User: The target is the intracellular proteinase inhibitor BsuPI domain-containing protein from Halapricum.

Target sequence: MATRRSRDMTLDCTLSVEQADGELSITLTATNTGSEPVELTFSDGQTIEAVAEHGSQEIWRYSEGRMFTQALRTERLAPDERLVESVTWSQPPAGGYDVRAWLCANGVDCGATAAVSP

Starting minibinder: MKLRINIKGIRAPGFLLDEELLELMAENVEEELPDAEEITRIEAIDYPGSPYVDFNVYVVDEDGEEHPLVWRRRKENIKRRKQ

Predicted starting complex, target first:
Amino acid sequence: MATRRSRDMTLDCTLSVEQADGELSITLTATNTGSEPVELTFSDGQTIEAVAEHGSQEIWRYSEGRMFTQALRTERLAPDERLVESVTWSQPPAGGYDVRAWLCANGVDCGATAAVSP
Amino acid sequence: MKLRINIKGIRAPGFLLDEELLELMAENVEEELPDAEEITRIEAIDYPGSPYVDFNVYVVDEDGEEHPLVWRRRKENIKRRKQ
Repeated sequence: MATRRSRDMTLDCTLSVEQADGELSITLTATNTGSEPVELTFSDGQTIEAVAEHGSQEIWRYSEGRMFTQALRTERLAPDERLVESVTWSQPPAGGYDVRAWLCANGVDCGATAAVSP
Repeated sequence: MKLRINIKGIRAPGFLLDEELLELMAENVEEELPDAEEITRIEAIDYPGSPYVDFNVYVVDEDGEEHPLVWRRRKENIKRRKQ
């Protein structure tokens, strides 16, 4: 099953989810598959966002209850370099969910979805 | 060092920022900025139709530098008050 690809054409995002000790660890990996450096600009300290949906209803969001600095930052990815960021969903209710995660980089559409059953 | 909150800097029409919520906010500020000394301003940003409210939280640290933070909360978890 193919993950969603970035429309930025040189950036590929994949998602992995690991379950341990009553937590889900959600990892987004962004890879520069092009031949030129990619600059990613973020408006605050949030690098990725993640949500969990049951049916069409969002039941969890990573940024909810969290605090981020509102400072511009830039991350540079050389060719083949990866940005790896993980977030945790603590004590997810038992059930089936679709987890979606994406880079919070300005002007970038790079993310992926995974089905999970905590 | 105790984190202080400037009560005169609260701008949250429609929301009641009670002591419990402010303590939780302060705990999250200290986690993000361990050197925080004072929350000088809190602004609620109410998005129509969204289940979330964002709090812009302005914090001064031990060096006197101001750090703007954002704290997203579900509206259902925030007490409301009549204006």

Advisor: All structures and outcomes here are computed predictions, with no experimental confirmation.

User: What happens with methionine in place of Leu69 and lysine in place of Arg72, on the binder's third strand?

Advisor: The pair is predicted to improve binding greatly and becomes the running best. Arg72 sits near the target's like-charged Arg61, whereas lysine forms a salt bridge with target Asp44, hydrogen-bonds to Gln46 and lies against Ser63 and Phe68. Met69 keeps most of leucine's contacts. Better charge matching probably helps, though neither edit is isolated.

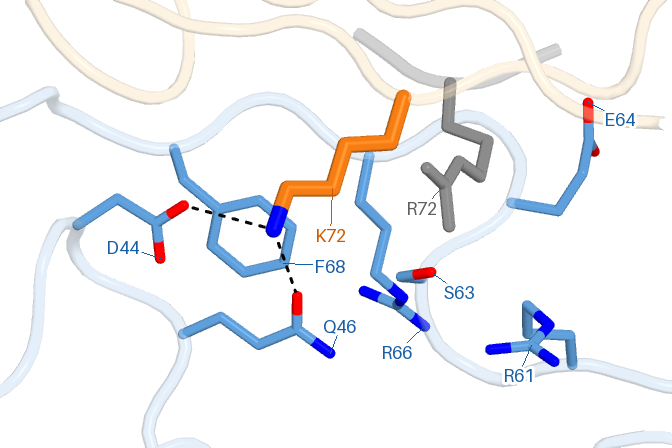
Lysine (orange) in place of Arg72 (gray), with target residues in blue, including Asp44, Gln46 and Arg61. Each close-up shows one of several predicted models, with close polar atoms joined by dashes; some don't hold up in repeat predictions, and the text doesn't count them.

User: And glutamine in place of Tyr52, alanine in place of Met69 and glutamate in place of Arg74?

Advisor: This variant scores far below the running best. Alanine hardly reaches target Met67, and second-strand Gln52 trades hydrogen bonds to target Glu58 and Arg61 for one to Ser63. Glu74 pairs with target Arg61 but puts negative charge beside Glu58, arginine's former partner.

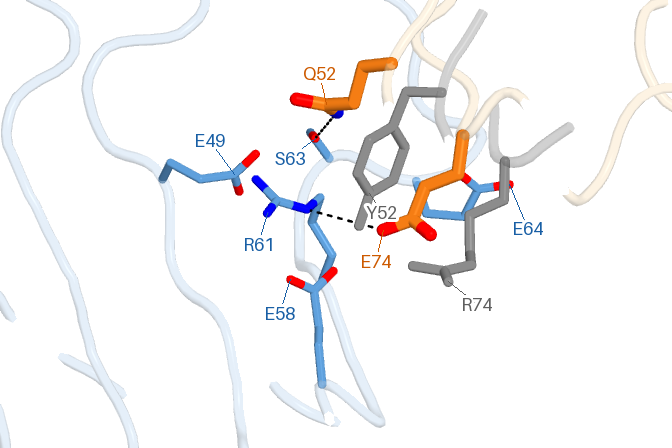
Glutamate in place of Arg74 and glutamine in place of Tyr52, with target Glu58, Arg61 and Ser63.

User: What about tyrosine in place of Asn28, isoleucine in place of Val70 and phenylalanine in place of Lys72?

Advisor: Together they are predicted to impair binding severely. Phe72 keeps the backbone hydrogen bonds, but its ring cannot replace lysine's polar links to target Asp44 and Gln46. Ile70 also loses contact with Asp44, while Tyr28 still meets target Met67.

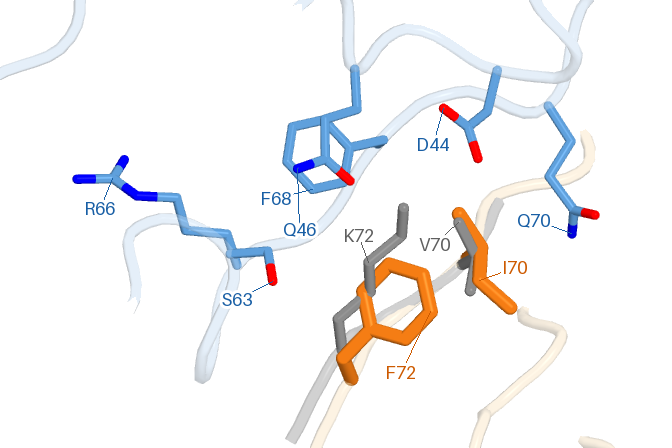
Phenylalanine in place of Lys72 and isoleucine in place of Val70, with target Asp44, Gln46 and Phe68.

User: Threonine in place of Arg73 and phenylalanine in place of Arg74?

Advisor: That scores below the running best. The arginines form salt bridges with target Glu64 and Glu58, respectively. Both replacements still contact Glu64, but neither is charged, which may explain the drop.

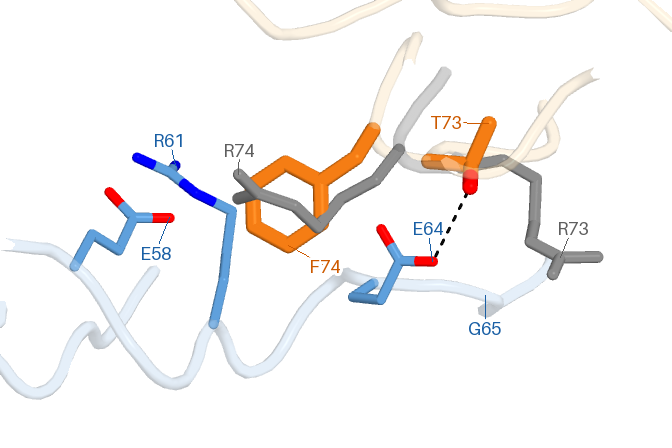
Phenylalanine in place of Arg74 and threonine in place of Arg73, with target Glu58 and Glu64.

User: How about tyrosine in place of Trp71 and glutamate in place of Lys72?

Advisor: These edits are predicted to impair binding sharply. The variant cannot be placed reliably, so its contacts are unknown. Plausibly, glutamate repels target Asp44, which lysine attracts.

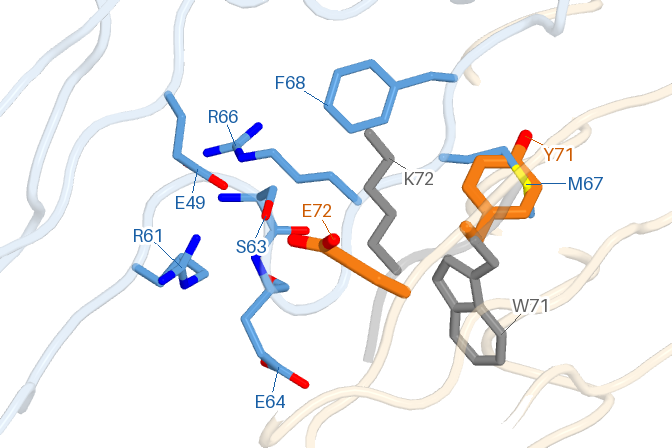
Glutamate in place of Lys72 and tyrosine in place of Trp71, overlaid on the earlier design's pose, with target Arg61, Met67 and Phe68.

User: Leucine in place of both Asn28 and Glu32, with tyrosine in place of Trp71?

Advisor: This scores above the running best, and all three edits carry forward. The first-helix leucines offer target Met67 nonpolar neighbours instead of polar ones, and Leu32 also reaches target Phe68. Binder Met25 joins the cluster. Tyr71 loses tryptophan's hydrogen bond to the target's Gly65 backbone but rests against Gly65, Arg66 and Met67. Better burial of Met67 is a likely contributor.

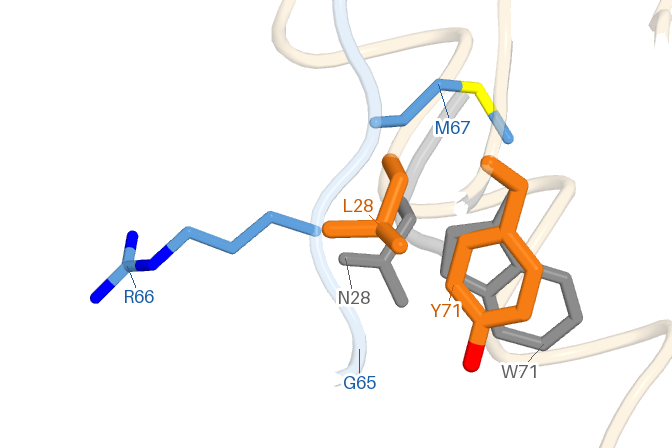
Tyrosine in place of Trp71 and leucine in place of Asn28, with target Gly65, Arg66 and Met67.

User: What follows from glutamate in place of Pro68, glycine in place of Met69 and glutamine in place of Asn77?

Advisor: The variant scores far below the running best. Glycine removes the side chain lying against target Met67 and Thr69 and may loosen the strand. Glu68 loses proline's packing against target Gln70, and loop residue Gln77 loses the hydrogen bond to target Glu64. Binder Lys72 also parts from target Asp44 and Gln46.

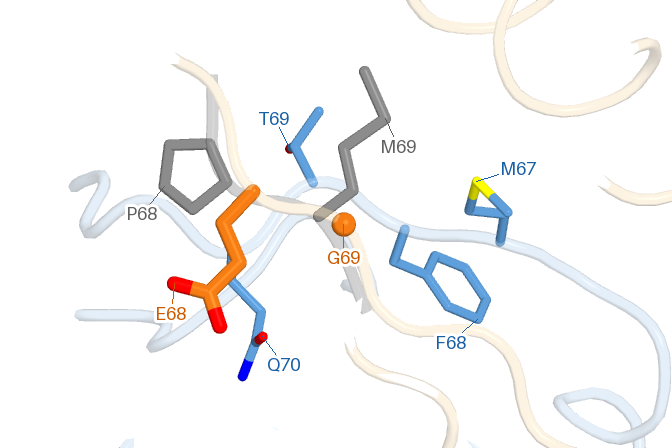
Glycine in place of Met69 and glutamate in place of Pro68, with target Met67, Thr69 and Gln70.

User: And leucine in place of Tyr52, lysine in place of Glu62 and aspartate in place of Arg73?

Advisor: The combination is predicted to improve binding and becomes the running best. The contacts do not explain why. Leu52 still touches target Arg61 but lacks tyrosine's hydrogen bonds, Asp73 swaps a salt bridge with target Glu64 for a like-charge approach, and binder loop position 62 makes no lasting contact either way.

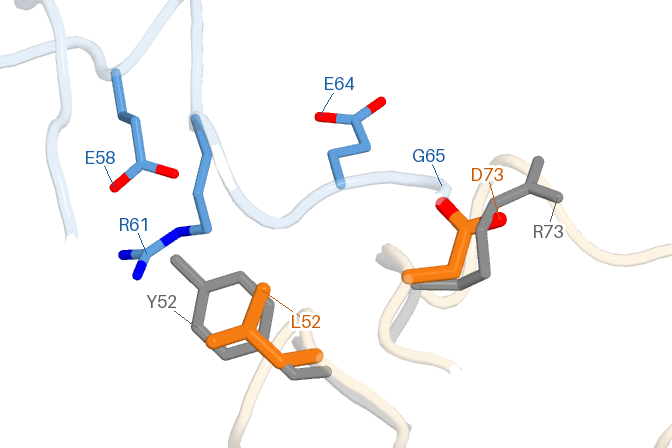
Leucine in place of Tyr52 and aspartate in place of Arg73, with target Glu58, Arg61 and Glu64.

User: Threonine in place of Asn56, valine in place of Met69 and glutamate in place of Lys72?

Advisor: This scores far below the running best, with no dependable bound arrangement. The original residues engage target Gln70, Met67 and Asp44, respectively. Charge reversal at binder position 72 is again a suspect, though it never comes alone.

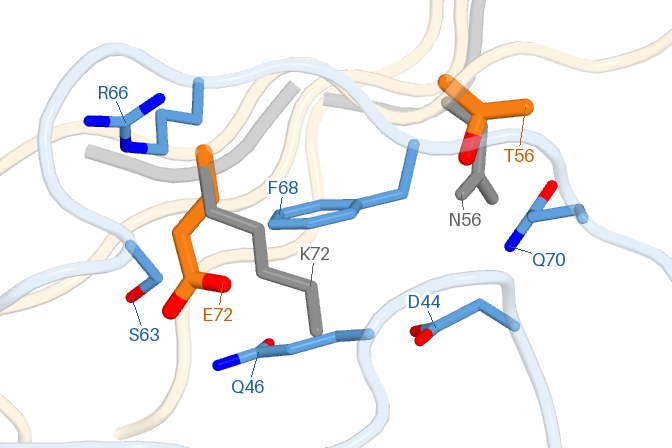
Glutamate in place of Lys72 and threonine in place of Asn56, overlaid on the earlier design's pose, with target Asp44, Gln46 and Gln70.

User: What about phenylalanine in place of Val29 and tyrosine in place of Asp73?

Advisor: The pair is predicted to impair binding greatly. Tyr73 removes the like charge near target Glu64 but only grazes Gly65. Phe29 still meets target Met67, yet binder Val57 loses Met67 and binder Leu32 loses target Phe68, suggesting that the larger ring disturbs the cluster.

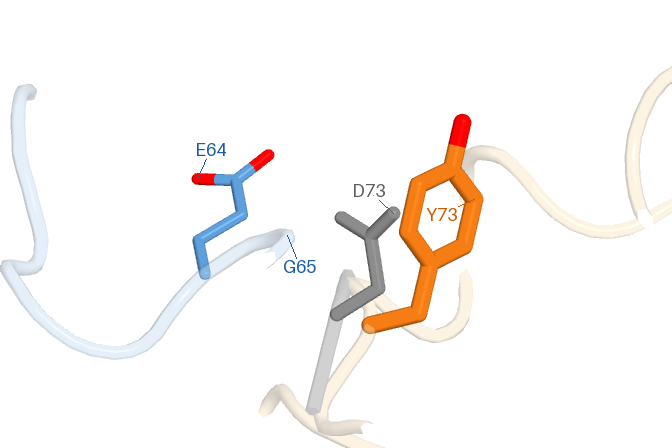
Tyrosine in place of Asp73, with target Glu64 and Gly65.

User: Phenylalanine in place of Asn56, glutamine in place of Pro68 and glutamate in place of Met69?

Advisor: The result scores far below the running best. Phe56 and Gln68 both touch target Gln70, but asparagine's hydrogen bond is gone. Glu69 bonds to the target's Thr69 backbone while bringing charge against Met67, which loses binder Met25, Leu28 and Val29. An acid probably suits this nonpolar patch poorly.

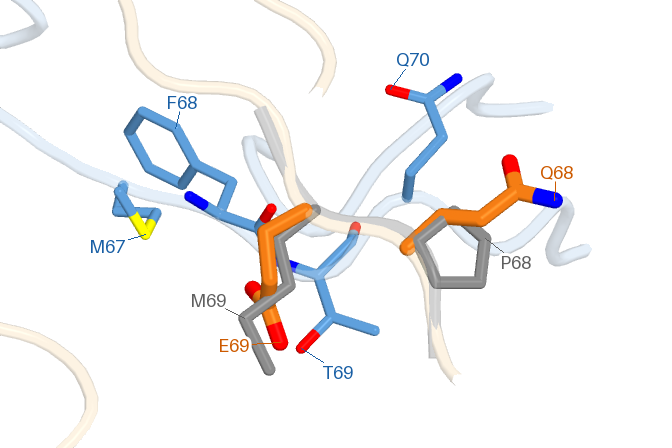
Glutamate in place of Met69 and glutamine in place of Pro68, with target Met67, Thr69 and Gln70.

User: How about leucine in place of both Asn56 and Pro68, with tryptophan in place of Val70?

Advisor: These are predicted to impair binding. Backbone pairing survives, but Leu56 cannot make asparagine's hydrogen bond to target Gln70, and Trp70, despite its size, loses valine's packing against target Phe68. Either loss could matter.

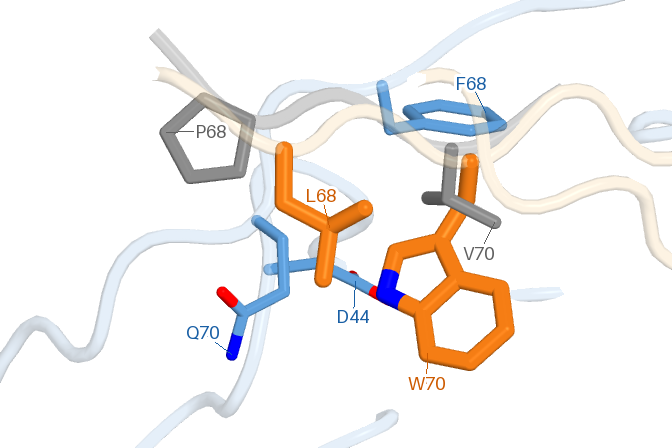
Tryptophan in place of Val70 and leucine in place of Pro68, with target Asp44, Phe68 and Gln70.

User: Isoleucine in place of Val29, serine in place of Asn56 and aspartate in place of Met69?

Advisor: This variant scores far below the running best, and its placement is too uncertain to read contacts. Val29 and Met69 both adjoin target Met67, where aspartate's charge may be costly to bury. Serine may also fall short of target Gln70.

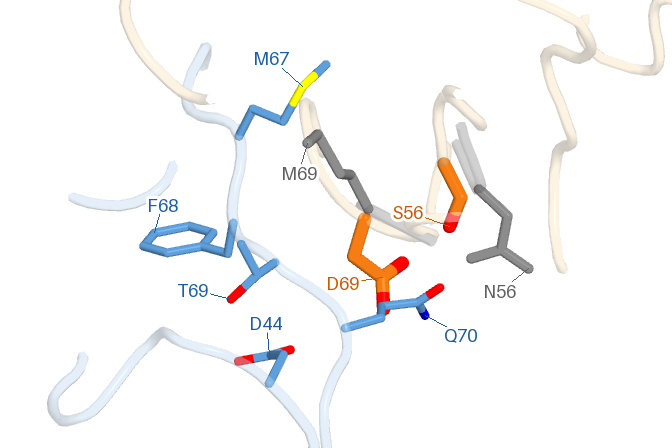
Aspartate in place of Met69 and serine in place of Asn56, overlaid on the earlier design's pose, with target Met67 and Gln70.

User: And leucine in place of Met69, lysine in place of Tyr71 and serine in place of Asp73?

Advisor: They are predicted to impair binding severely. Leu69 retains target Met67 and Ser73 only brushes target Glu64. Lys71 loses tyrosine's contact with target Arg66, and binder Met25 leaves Met67. Trading an aromatic ring for a charge beside Met67 may be the main cost.

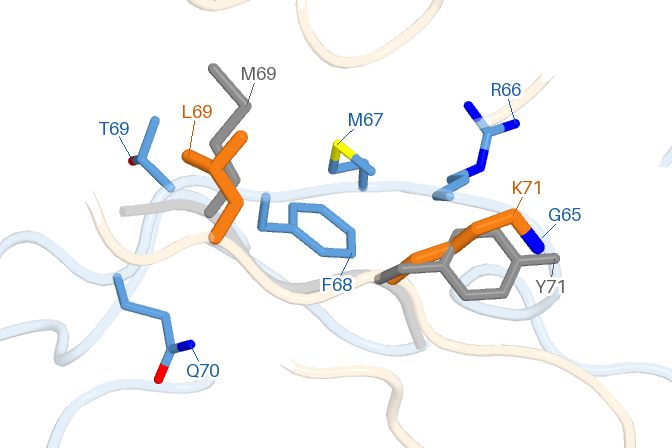
Leucine in place of Met69 and lysine in place of Tyr71, with target Gly65, Arg66 and Met67.

User: Valine in place of Leu32 and leucine in place of Met69?

Advisor: This scores about level with the running best, which stays unchanged. The shorter Val32 gives up target Phe68 and Thr69 while Leu69 picks them up, so the edits may offset each other. Both keep touching target Met67.

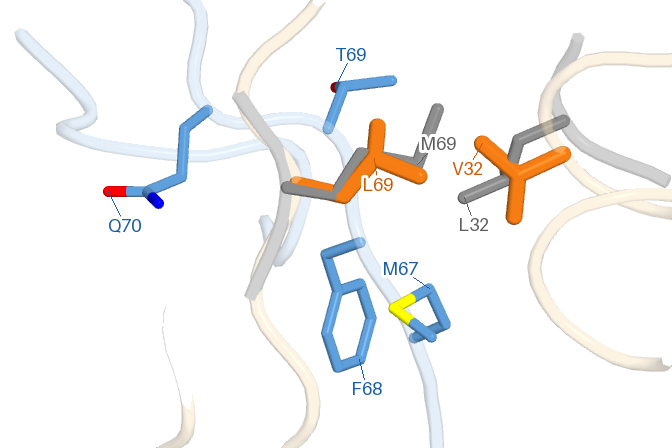
Leucine in place of Met69 and valine in place of Leu32, with target Met67, Phe68 and Thr69.

User: What about serine in place of Met25 and asparagine in place of Lys72?

Advisor: The pair is predicted to impair binding greatly. Serine scarcely reaches target Met67. Asn72 preserves backbone pairing but loses lysine's contacts with target Asp44, Gln46, Ser63 and Phe68, suggesting that both length and charge matter.

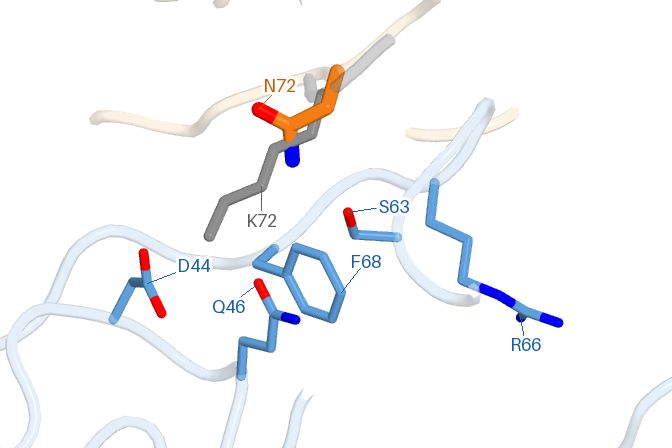
Asparagine in place of Lys72, with target Asp44, Gln46, Ser63 and Phe68.

User: Which design is best overall?

Advisor: The one carrying Leu28, Leu32, Leu52, Lys62, Met69, Tyr71, Lys72 and Asp73. It scores far above the start, and its interface is confidently predicted.

Its sequence: MKLRINIKGIRAPGFLLDEELLELMAELVEELLPDAEEITRIEAIDYPGSPLVDFNVYVVDKDGEEHPMVYKDRKENIKRRKQ

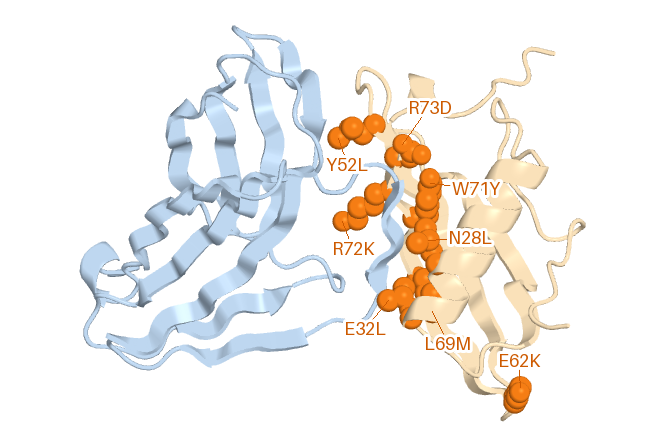
The final complex, with the target pale blue, the binder pale orange and side chains that differ from the start as orange spheres.

User: What does this target want from a binder?

Advisor: The predictions favor a strand whose positions 68, 70 and 72 pair with the target's backbone between Gly65 and Gln70. Lysine is preferred at binder position 72, reaching target Asp44 and Gln46. Around target Met67, they favor nonpolar helix residues at 25, 28, 29 and 32, methionine or leucine at 69, and an aromatic ring at 71. At the edges, binder Asn56, Pro68 and Val70 meet target Gln70, while binder Arg74 pairs with target Glu58 and Glu64.

Because the edits come in groups, individual preferences remain inferences. The predictions argue against replacing binder Lys72, putting tiny or acidic residues at 69, placing lysine at 71, adding bulky rings at 29 or 70, and removing the positive charge at 74.